User: The target is structural protein VP2 from Alphaportoglobovirus: MSESDILEILTRTNPRDREVAVDIFGDGLPASTLAEMWDVSKRAVYLFKSGSEHPSDETLINMWETGTDQQRKEFLEYYKTVLQRVSKLVDNLLEYYSRGGGQTEQTEGFS
The starting binder is a nanobody: DVQLQASGGGSVQAGGSLRLSCVASQNPSSFHYMGWYRQVPGSQRERVALILDDTANYAGSVEGRFTISRDNAKNSIYLQMNNLKPEDSAVYYCRAVKGGSYWGQGTQVTVSS

Predicted structure:
């Protein structure tokens, strides 16, 4: 996997995905150690763990780069599942609009 | 604190079925996701299945044979294992992720040929 592929994946994550990243990459380590690894304050680590704040792109990249291969694999398995869910939701909406779902009042009398 | 209790392991003949249960101390929807993992001695623990809301993801080796499900009213997730093979023999663990990673104790599955 190229460095650009990793960056594209990480920078497309949303806040909930970043909470999961904190849970995976921070597992089993004290906040002082994580602060050094991620190049953030110890307070920021606590805020990430509570979900009150979320890692920036730069912090998320640091989390990835200081993580183990097992942690990276676990995050990718999680993110693949998120993408599968989004794909299903999109398919459901495409099916809905293929049946003329929300379009009836917008097309009446104009086409 | 999060508590997970796995059960349902046992010995079966190849081609048989087992259903694993994992009871959580809180509603499964309160976690970011849950899953089942397995480990054979001398190997790393591997993912068997994940459940995130109503969406499941499976390891290729079990797809089509195993089904993960969730029952929030019973604070439980399940793994229905059909058409079991000797290579499915392992200790199975359930896991929940939020604010950390929480693991249940293992339950042994043994599939004899």
């Amino acid at each position: 996997m190229s460095e650009s592929d990793i960056l594209e994946i990480l920078t497309r994550t949303n806040p909930r995905d970043r909470e999961v990243a904190v849970d995976i990459f921070g597992d089993g380590l004290p906040a002082s150690t994580l602060a050094e690894m991620w190049d953030v304050s110890k307070r920021a680590v606590y805020l990430f763990k509570s979900g009150s704040e979320h890692p920036s792109d730069e912090t998320l990249i640091n989390m990835w780069e200081t993580g183990t291969d097992q942690q990276r694999k676990e995050f990718l398995e999680y993110y693949k599942t998120v993408l599968q869910r989004v794909s299903k939701l999109v398919d459901n909406l495409l099916e809905y609009y293929s049946r003329g779902g929300g379009q009836t009042e917008q097309t009446e009398g104009f086409s | 604190d999060v508590q997970l209790q796995a059960s349902g392991g046992g010995s079966v003949q190849a081609g048989g079925s087992l259903r694993l249960s994992c009871v959580a101390s809180q509603n499964p929807s309160s976690f970011h996701y849950m899953g089942w993992y397995r480990q054979v001695p001398g190997s790393q623990r591997e993912r068997v299945a994940l459940i995130l809301d109503d969406t499941a993801n499976y390891a290729g080796s079990v797809e089509g044979r195993f089904t993960i499900s969730r029952d929030n009213a019973k604070n439980s997730i399940y793994l229905q294992m059909n058409n079991l093979k000797p290579e499915d023999s392992a200790v199975y663990y359930c896991r929940a992720v939020k604010g950390g990673s929480y693991w249940g104790q293992g339950t042994q599955v043994t599939v004899s040929s």
How does it sit?

Reply: It lies across the target's helices. Numbering each chain sequentially, its CDR1 meets target Glu19, Val20 and Tyr78, CDR2 runs along Glu77 to Arg85, and CDR3 reaches Asp23 and Glu74. Framework Arg47 pairs with target Glu77. Nothing here is made or measured: all structures and outcomes are computed. Substitutions are always in the binder, and the residues they contact are the target's.

User: The first trial puts tyrosine in place of Leu52, which touches Tyr78 and Thr81, and isoleucine in place of Asp53, which pairs with Arg16 and Arg85. What happens?

Reply: It ranks higher and becomes the incumbent. Tyr52 adds Val82 and Arg85, while Ile53 gives up the salt bridges but still rests against Arg85. Broader packing may outweigh the lost charge pairs, though neither substitution is isolated.

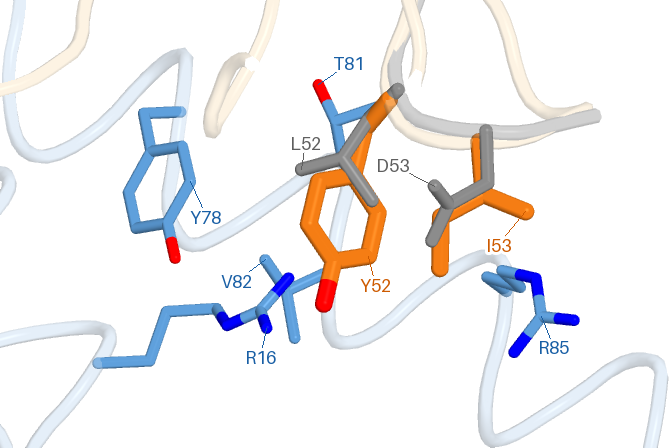
Tyr52 and Ile53 near Arg16, Tyr78 and Arg85, with old side chains gray, new ones orange and target residues blue. Here and below, any dashes link polar atoms that lie close in one sampled model; the text follows the consensus of the predictions, so the two can differ.

User: What about aspartate in place of Ile53, beside Arg85, and arginine in place of both Val97, against Asp23, and Lys98, which grazes it?

Reply: That scores far below the incumbent. No reliable pose emerges, so contacts cannot explain why.

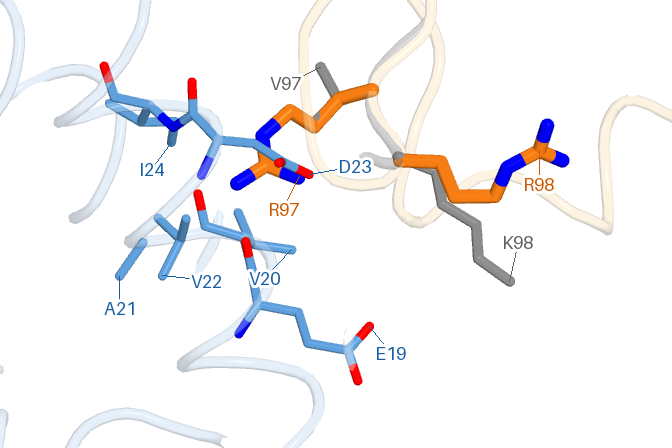
Arg97 and Arg98, overlaid on the incumbent's pose, near Asp23 and Ile24.

User: Gly99 and Gly100 hydrogen-bond to Asp23 through their backbones. How about threonine in place of Gly99 and leucine in place of Gly100?

Reply: The variant ranks far lower. Thr99 keeps its bond, but Leu100 only brushes Asp23. The loop may need glycine's flexibility to present its backbone.

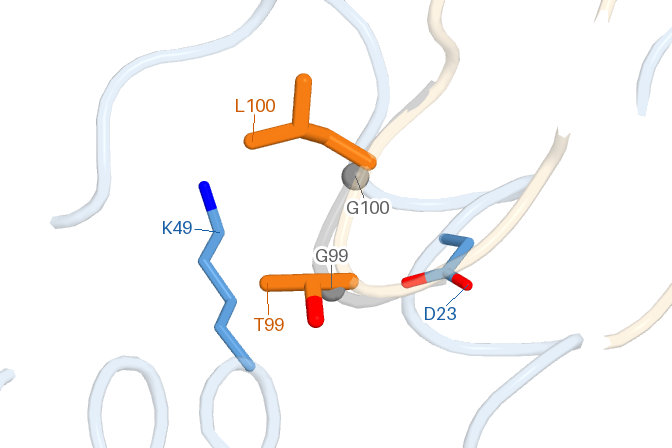
Thr99 and Leu100 with Asp23 and Lys49.

User: His32 touches Arg16 and Val20 and hydrogen-bonds to Glu19. Suppose tyrosine goes in place of His32, and arginine in place of Val97, beside Asp23?

Reply: The pair comes out far behind in the prediction, with a placement too uncertain to interpret.

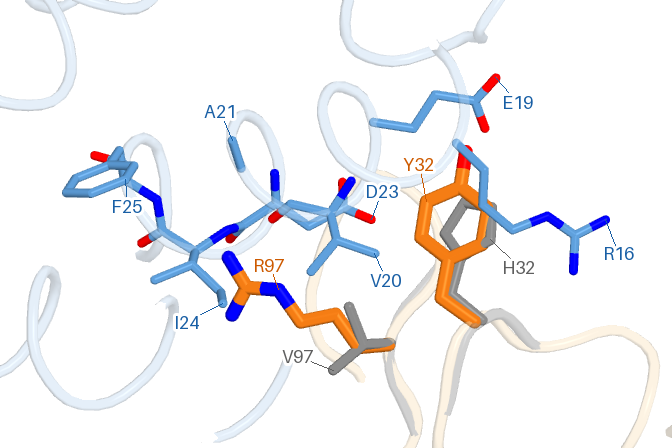
Tyr32 and Arg97, overlaid on the incumbent's pose, near Glu19 and Asp23.

User: And those same substitutions plus serine in place of Gly99, whose backbone bonds to Asp23?

Reply: It scores far below the incumbent, and again there is no dependable pose to read.

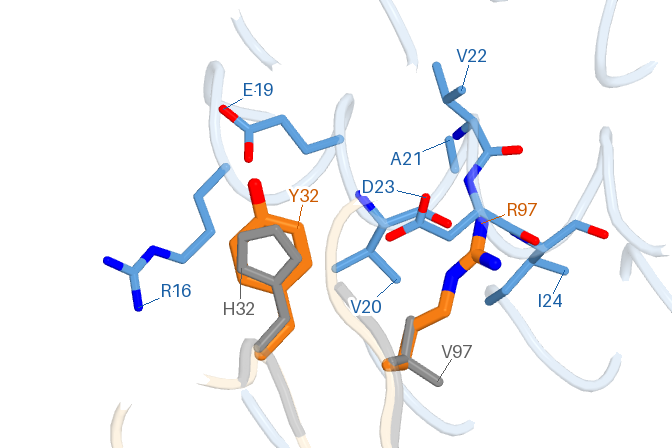
Tyr32 and Arg97, overlaid on the incumbent's pose, near Arg16, Val20 and Asp23.

User: Next is leucine in place of Tyr52, which spans Tyr78, Thr81, Val82 and Arg85, with asparagine in place of Gly99, at Asp23.

Reply: This is predicted to bind worse. Asn99 preserves the backbone bond, while Leu52 falls short of Arg85. That suggests tyrosine's reach helps, though Asn99 may share the cost.

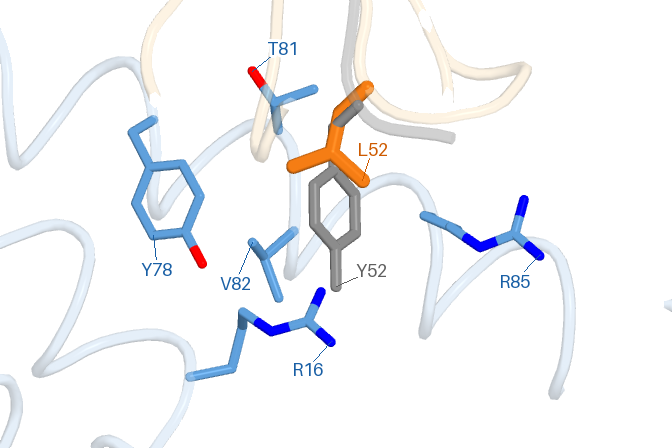
Leu52 with Tyr78, Thr81, Val82 and Arg85.

User: What of histidine in place of Arg95, Glu74's salt-bridge partner, with aspartate in place of Gly99 and serine in place of Gly100, both bonded to Asp23?

Reply: It ranks far lower, without a trustworthy pose. Removing positive charge and adding negative charge plausibly suits this acidic patch poorly.

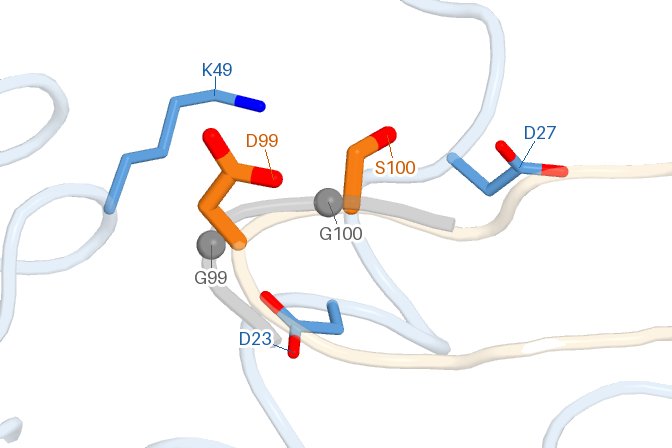
Asp99 and Ser100 with Asp23, Asp27 and Lys49.

User: How about asparagine in place of Tyr33, which lies against Val20 and Tyr78, and tyrosine in place of Lys98, at the edge of Asp23?

Reply: In the prediction it falls far behind. The pose is unresolved, so lost aromatic packing at position 33 is only a guess.

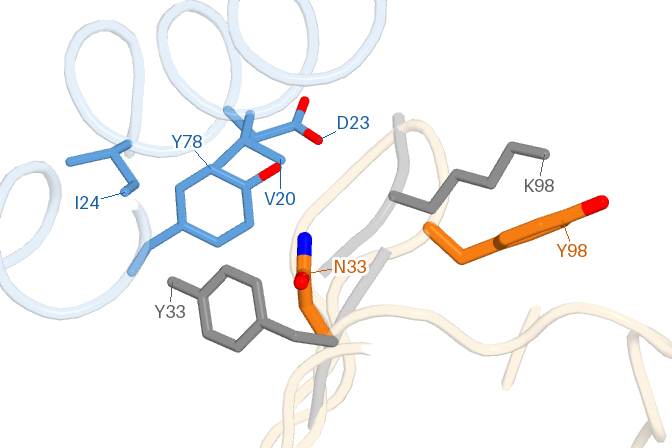
Asn33 and Tyr98, overlaid on the incumbent's pose, near Val20, Asp23 and Tyr78.

User: Now tyrosine in place of His32, at Arg16, Glu19 and Val20, arginine in place of Val97, at Asp23, and glycine in place of Ser101, which skims Asp27?

Reply: This comes out ahead in the prediction and becomes the incumbent, carrying Tyr52 and Ile53 along. Tyr32 keeps the Glu19 hydrogen bond and adds Asp23. Arg97 lies against Ile24, bonds to Asp23's backbone and forms salt bridges with Asp23, Asp27 and Glu74. Gly101's backbone bonds to Asp27, and binder Tyr33 gains a hydrogen bond to Glu74.

Only Gly101 separates this from the fourth trial, so it makes the difference in this combination. Perhaps it lets the loop settle with arginine among the acids.

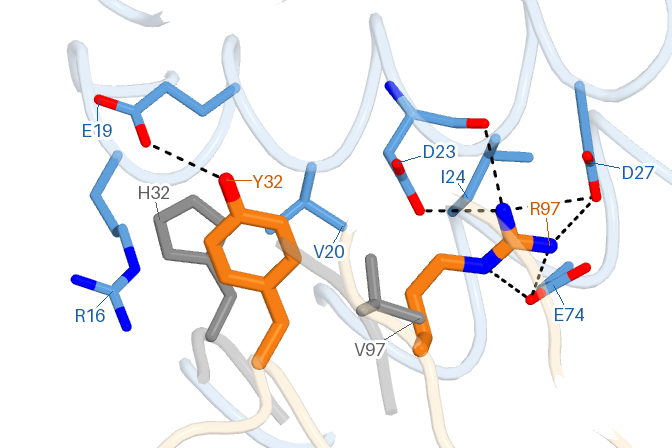
Tyr32 and Arg97 with Glu19, Asp23, Asp27 and Glu74.

User: Thr55 touches Thr81, Gln84 and Arg85 and hydrogen-bonds to Lys88. What about tyrosine in place of Thr55, and valine in place of Tyr52, which spans Tyr78 to Arg85?

Reply: The design scores far below the incumbent. Val52 loses Val82 and Arg85, Tyr55 touches Lys88 without the hydrogen bond, and binder Leu50 leaves Thr81. CDR2 probably fits the helix less closely.

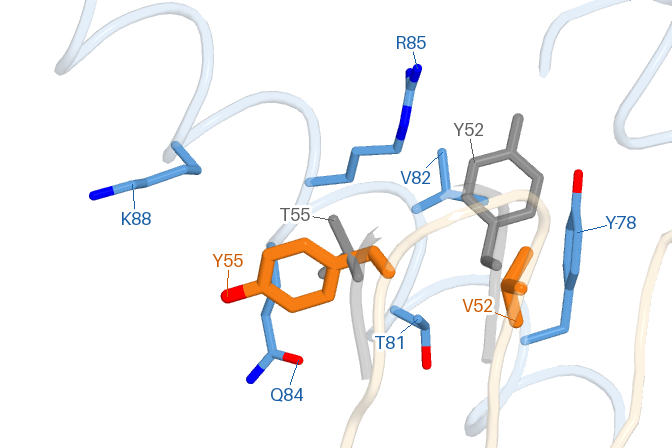
Val52 and Tyr55 with Tyr78, Thr81, Arg85 and Lys88.

User: And asparagine in place of Thr55, histidine in place of Gly99 and lysine in place of Gly101, positions bonded to Lys88, Asp23 and Asp27 respectively?

Reply: Predicted binding is far worse, with no credible placement. Losing the glycines may restrict CDR3, but no substitution is isolated.

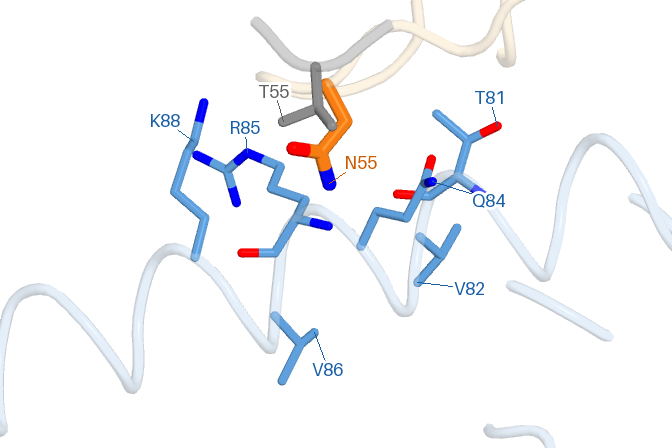
Asn55, overlaid on the incumbent's pose, near Gln84, Arg85 and Lys88.

User: How does serine in place of Thr55, at Lys88, fare with tyrosine in place of Arg97, which bridges Asp23, Asp27 and Glu74?

Reply: It ranks far lower, and its pose is uncertain. Tyrosine cannot form arginine's salt bridges, a likely cost.

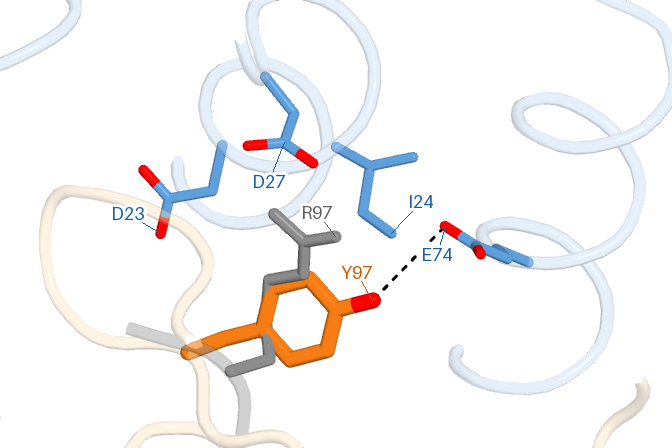
Tyr97 with Asp23, Ile24, Asp27 and Glu74.

User: Consider methionine in place of Tyr33, at Glu74 and Tyr78, glutamine in place of Leu50, at Glu77 and Thr81, and histidine in place of Thr55, at Lys88.

Reply: Together they come out far behind in the prediction. Lacking a firm pose, the cause stays open, though methionine has no hydroxyl to offer Glu74.

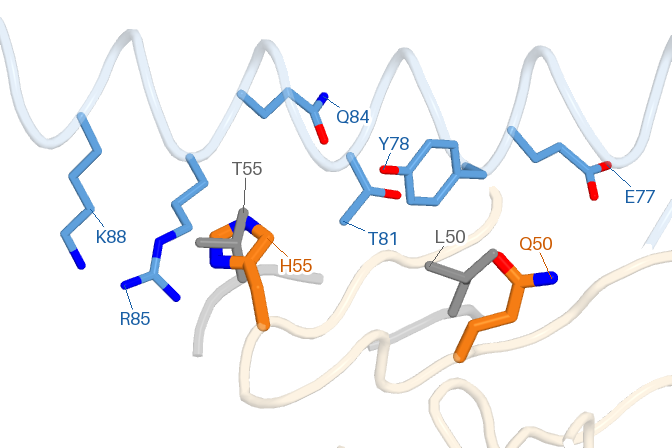
Gln50 and His55 with Glu77, Thr81 and Lys88.

User: What about glutamine in place of both Tyr32, bonded to Glu19, and Ile53, against Arg85, with isoleucine in place of Thr55, bonded to Lys88?

Reply: That scores far below the incumbent, leaving no reliable contacts to explain the drop.

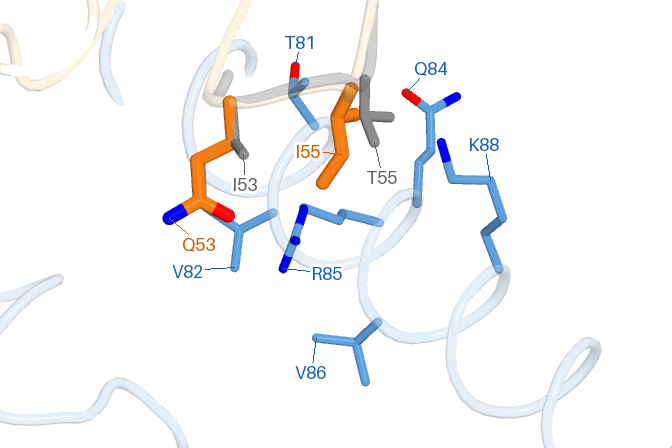
Gln53 and Ile55, overlaid on the incumbent's pose, near Arg85 and Lys88.

User: Asp54 pairs with Arg85 and Lys88, and Asn57 touches Thr81 and bonds to Gln84. Suppose glutamine goes in place of Asp54, tyrosine in place of Asn57, and leucine in place of Tyr52, over Tyr78 to Arg85?

Reply: It is predicted to bind far worse and cannot be placed reliably. Losing the negative charge beside this basic patch may contribute.

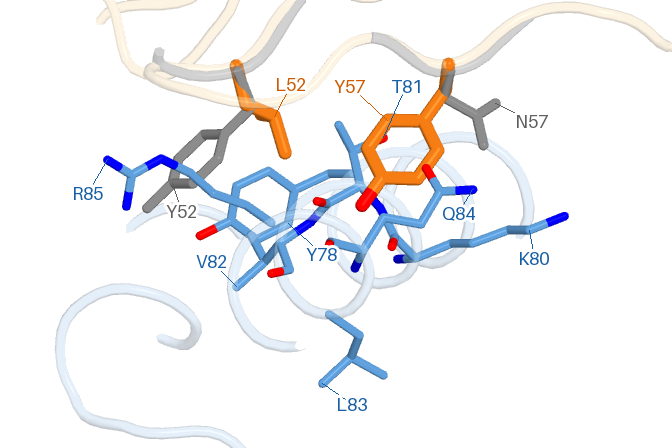
Leu52 and Tyr57, overlaid on the incumbent's pose, near Tyr78, Thr81 and Gln84.

User: And proline in place of Tyr33, at Glu74 and Tyr78, with lysine in place of Thr55, beside Arg85 and Lys88?

Reply: The variant ranks far lower, with no settled pose. Proline could distort the backbone, and lysine could be repelled by its positive neighbors.

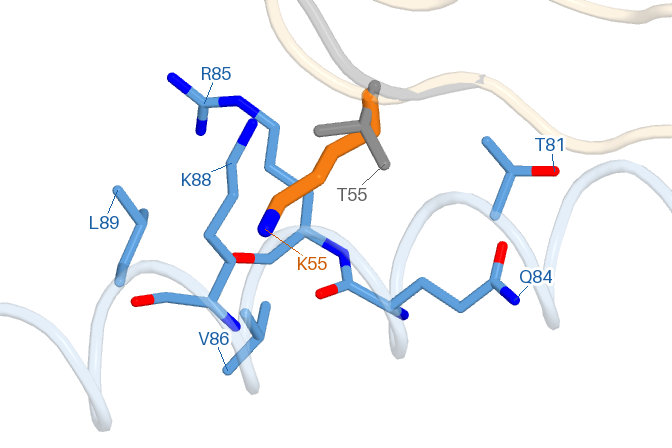
Lys55, overlaid on the incumbent's pose, near Arg85 and Lys88.

User: What about isoleucine in place of Tyr32, serine in place of Thr55 and arginine in place of Gly99, positions bonded to Glu19, Lys88 and Asp23 respectively?

Reply: It lands far behind in the prediction. Those bonds vanish: Ile32 touches Val20 and Tyr78, Ser55 keeps only Arg85, and Arg99 bonds to Lys49's backbone. Binder Gln44 newly bonds to target Gln70, suggesting the nanobody has shifted.

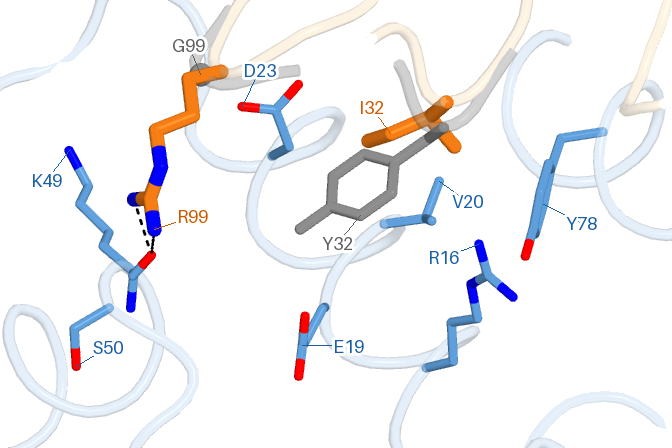
Ile32 and Arg99 with Val20, Asp23, Lys49 and Tyr78.

User: Which design is best overall?

Reply: The incumbent from the ninth trial, with Tyr32, Tyr52, Ile53, Arg97 and Gly101, ranks far higher than the start and has a confidently predicted interface.
Its sequence is: DVQLQASGGGSVQAGGSLRLSCVASQNPSSFYYMGWYRQVPGSQRERVALIYIDTANYAGSVEGRFTISRDNAKNSIYLQMNNLKPEDSAVYYCRARKGGGYWGQGTQVTVSS

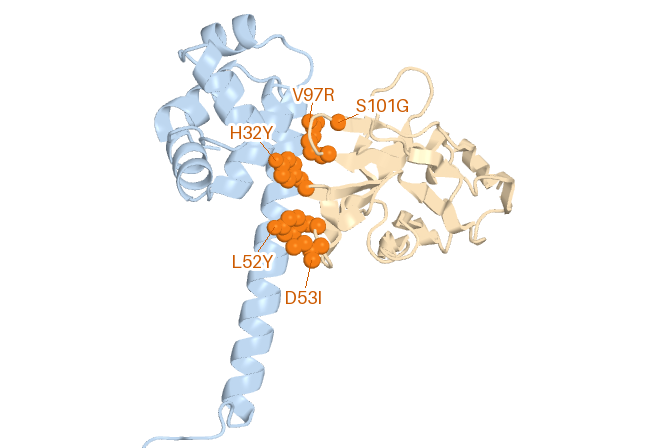
The final complex, target pale blue and binder pale orange, with side chains that differ from the start as orange spheres.

User: What does this target want from a binder?

Reply: The predictions favor positive charge facing its acids: binder Arg97 at Asp23, Asp27 and Glu74, Arg95 at Glu74, and Arg47 at Glu77. They favor glycines at binder positions 99 to 101, offering backbone bonds to Asp23 and Asp27, and tyrosines at 32 and 33, combining packing with bonds to Glu19 and Glu74.

Along the helix from Glu77 to Lys88, they favor packing from binder Leu50, Tyr52 and Ile53, an acidic Asp54 for Arg85 and Lys88, and compact polar Thr55 and Asn57 for Lys88 and Gln84.

Since substitutions come in groups, individual preferences are tentative. Still, the predictions argue against shrinking Tyr52, replacing Tyr33 or Thr55, removing the charge pairs at 54, 95 or 97, crowding the glycine stretch, or adding Arg97 without Gly101.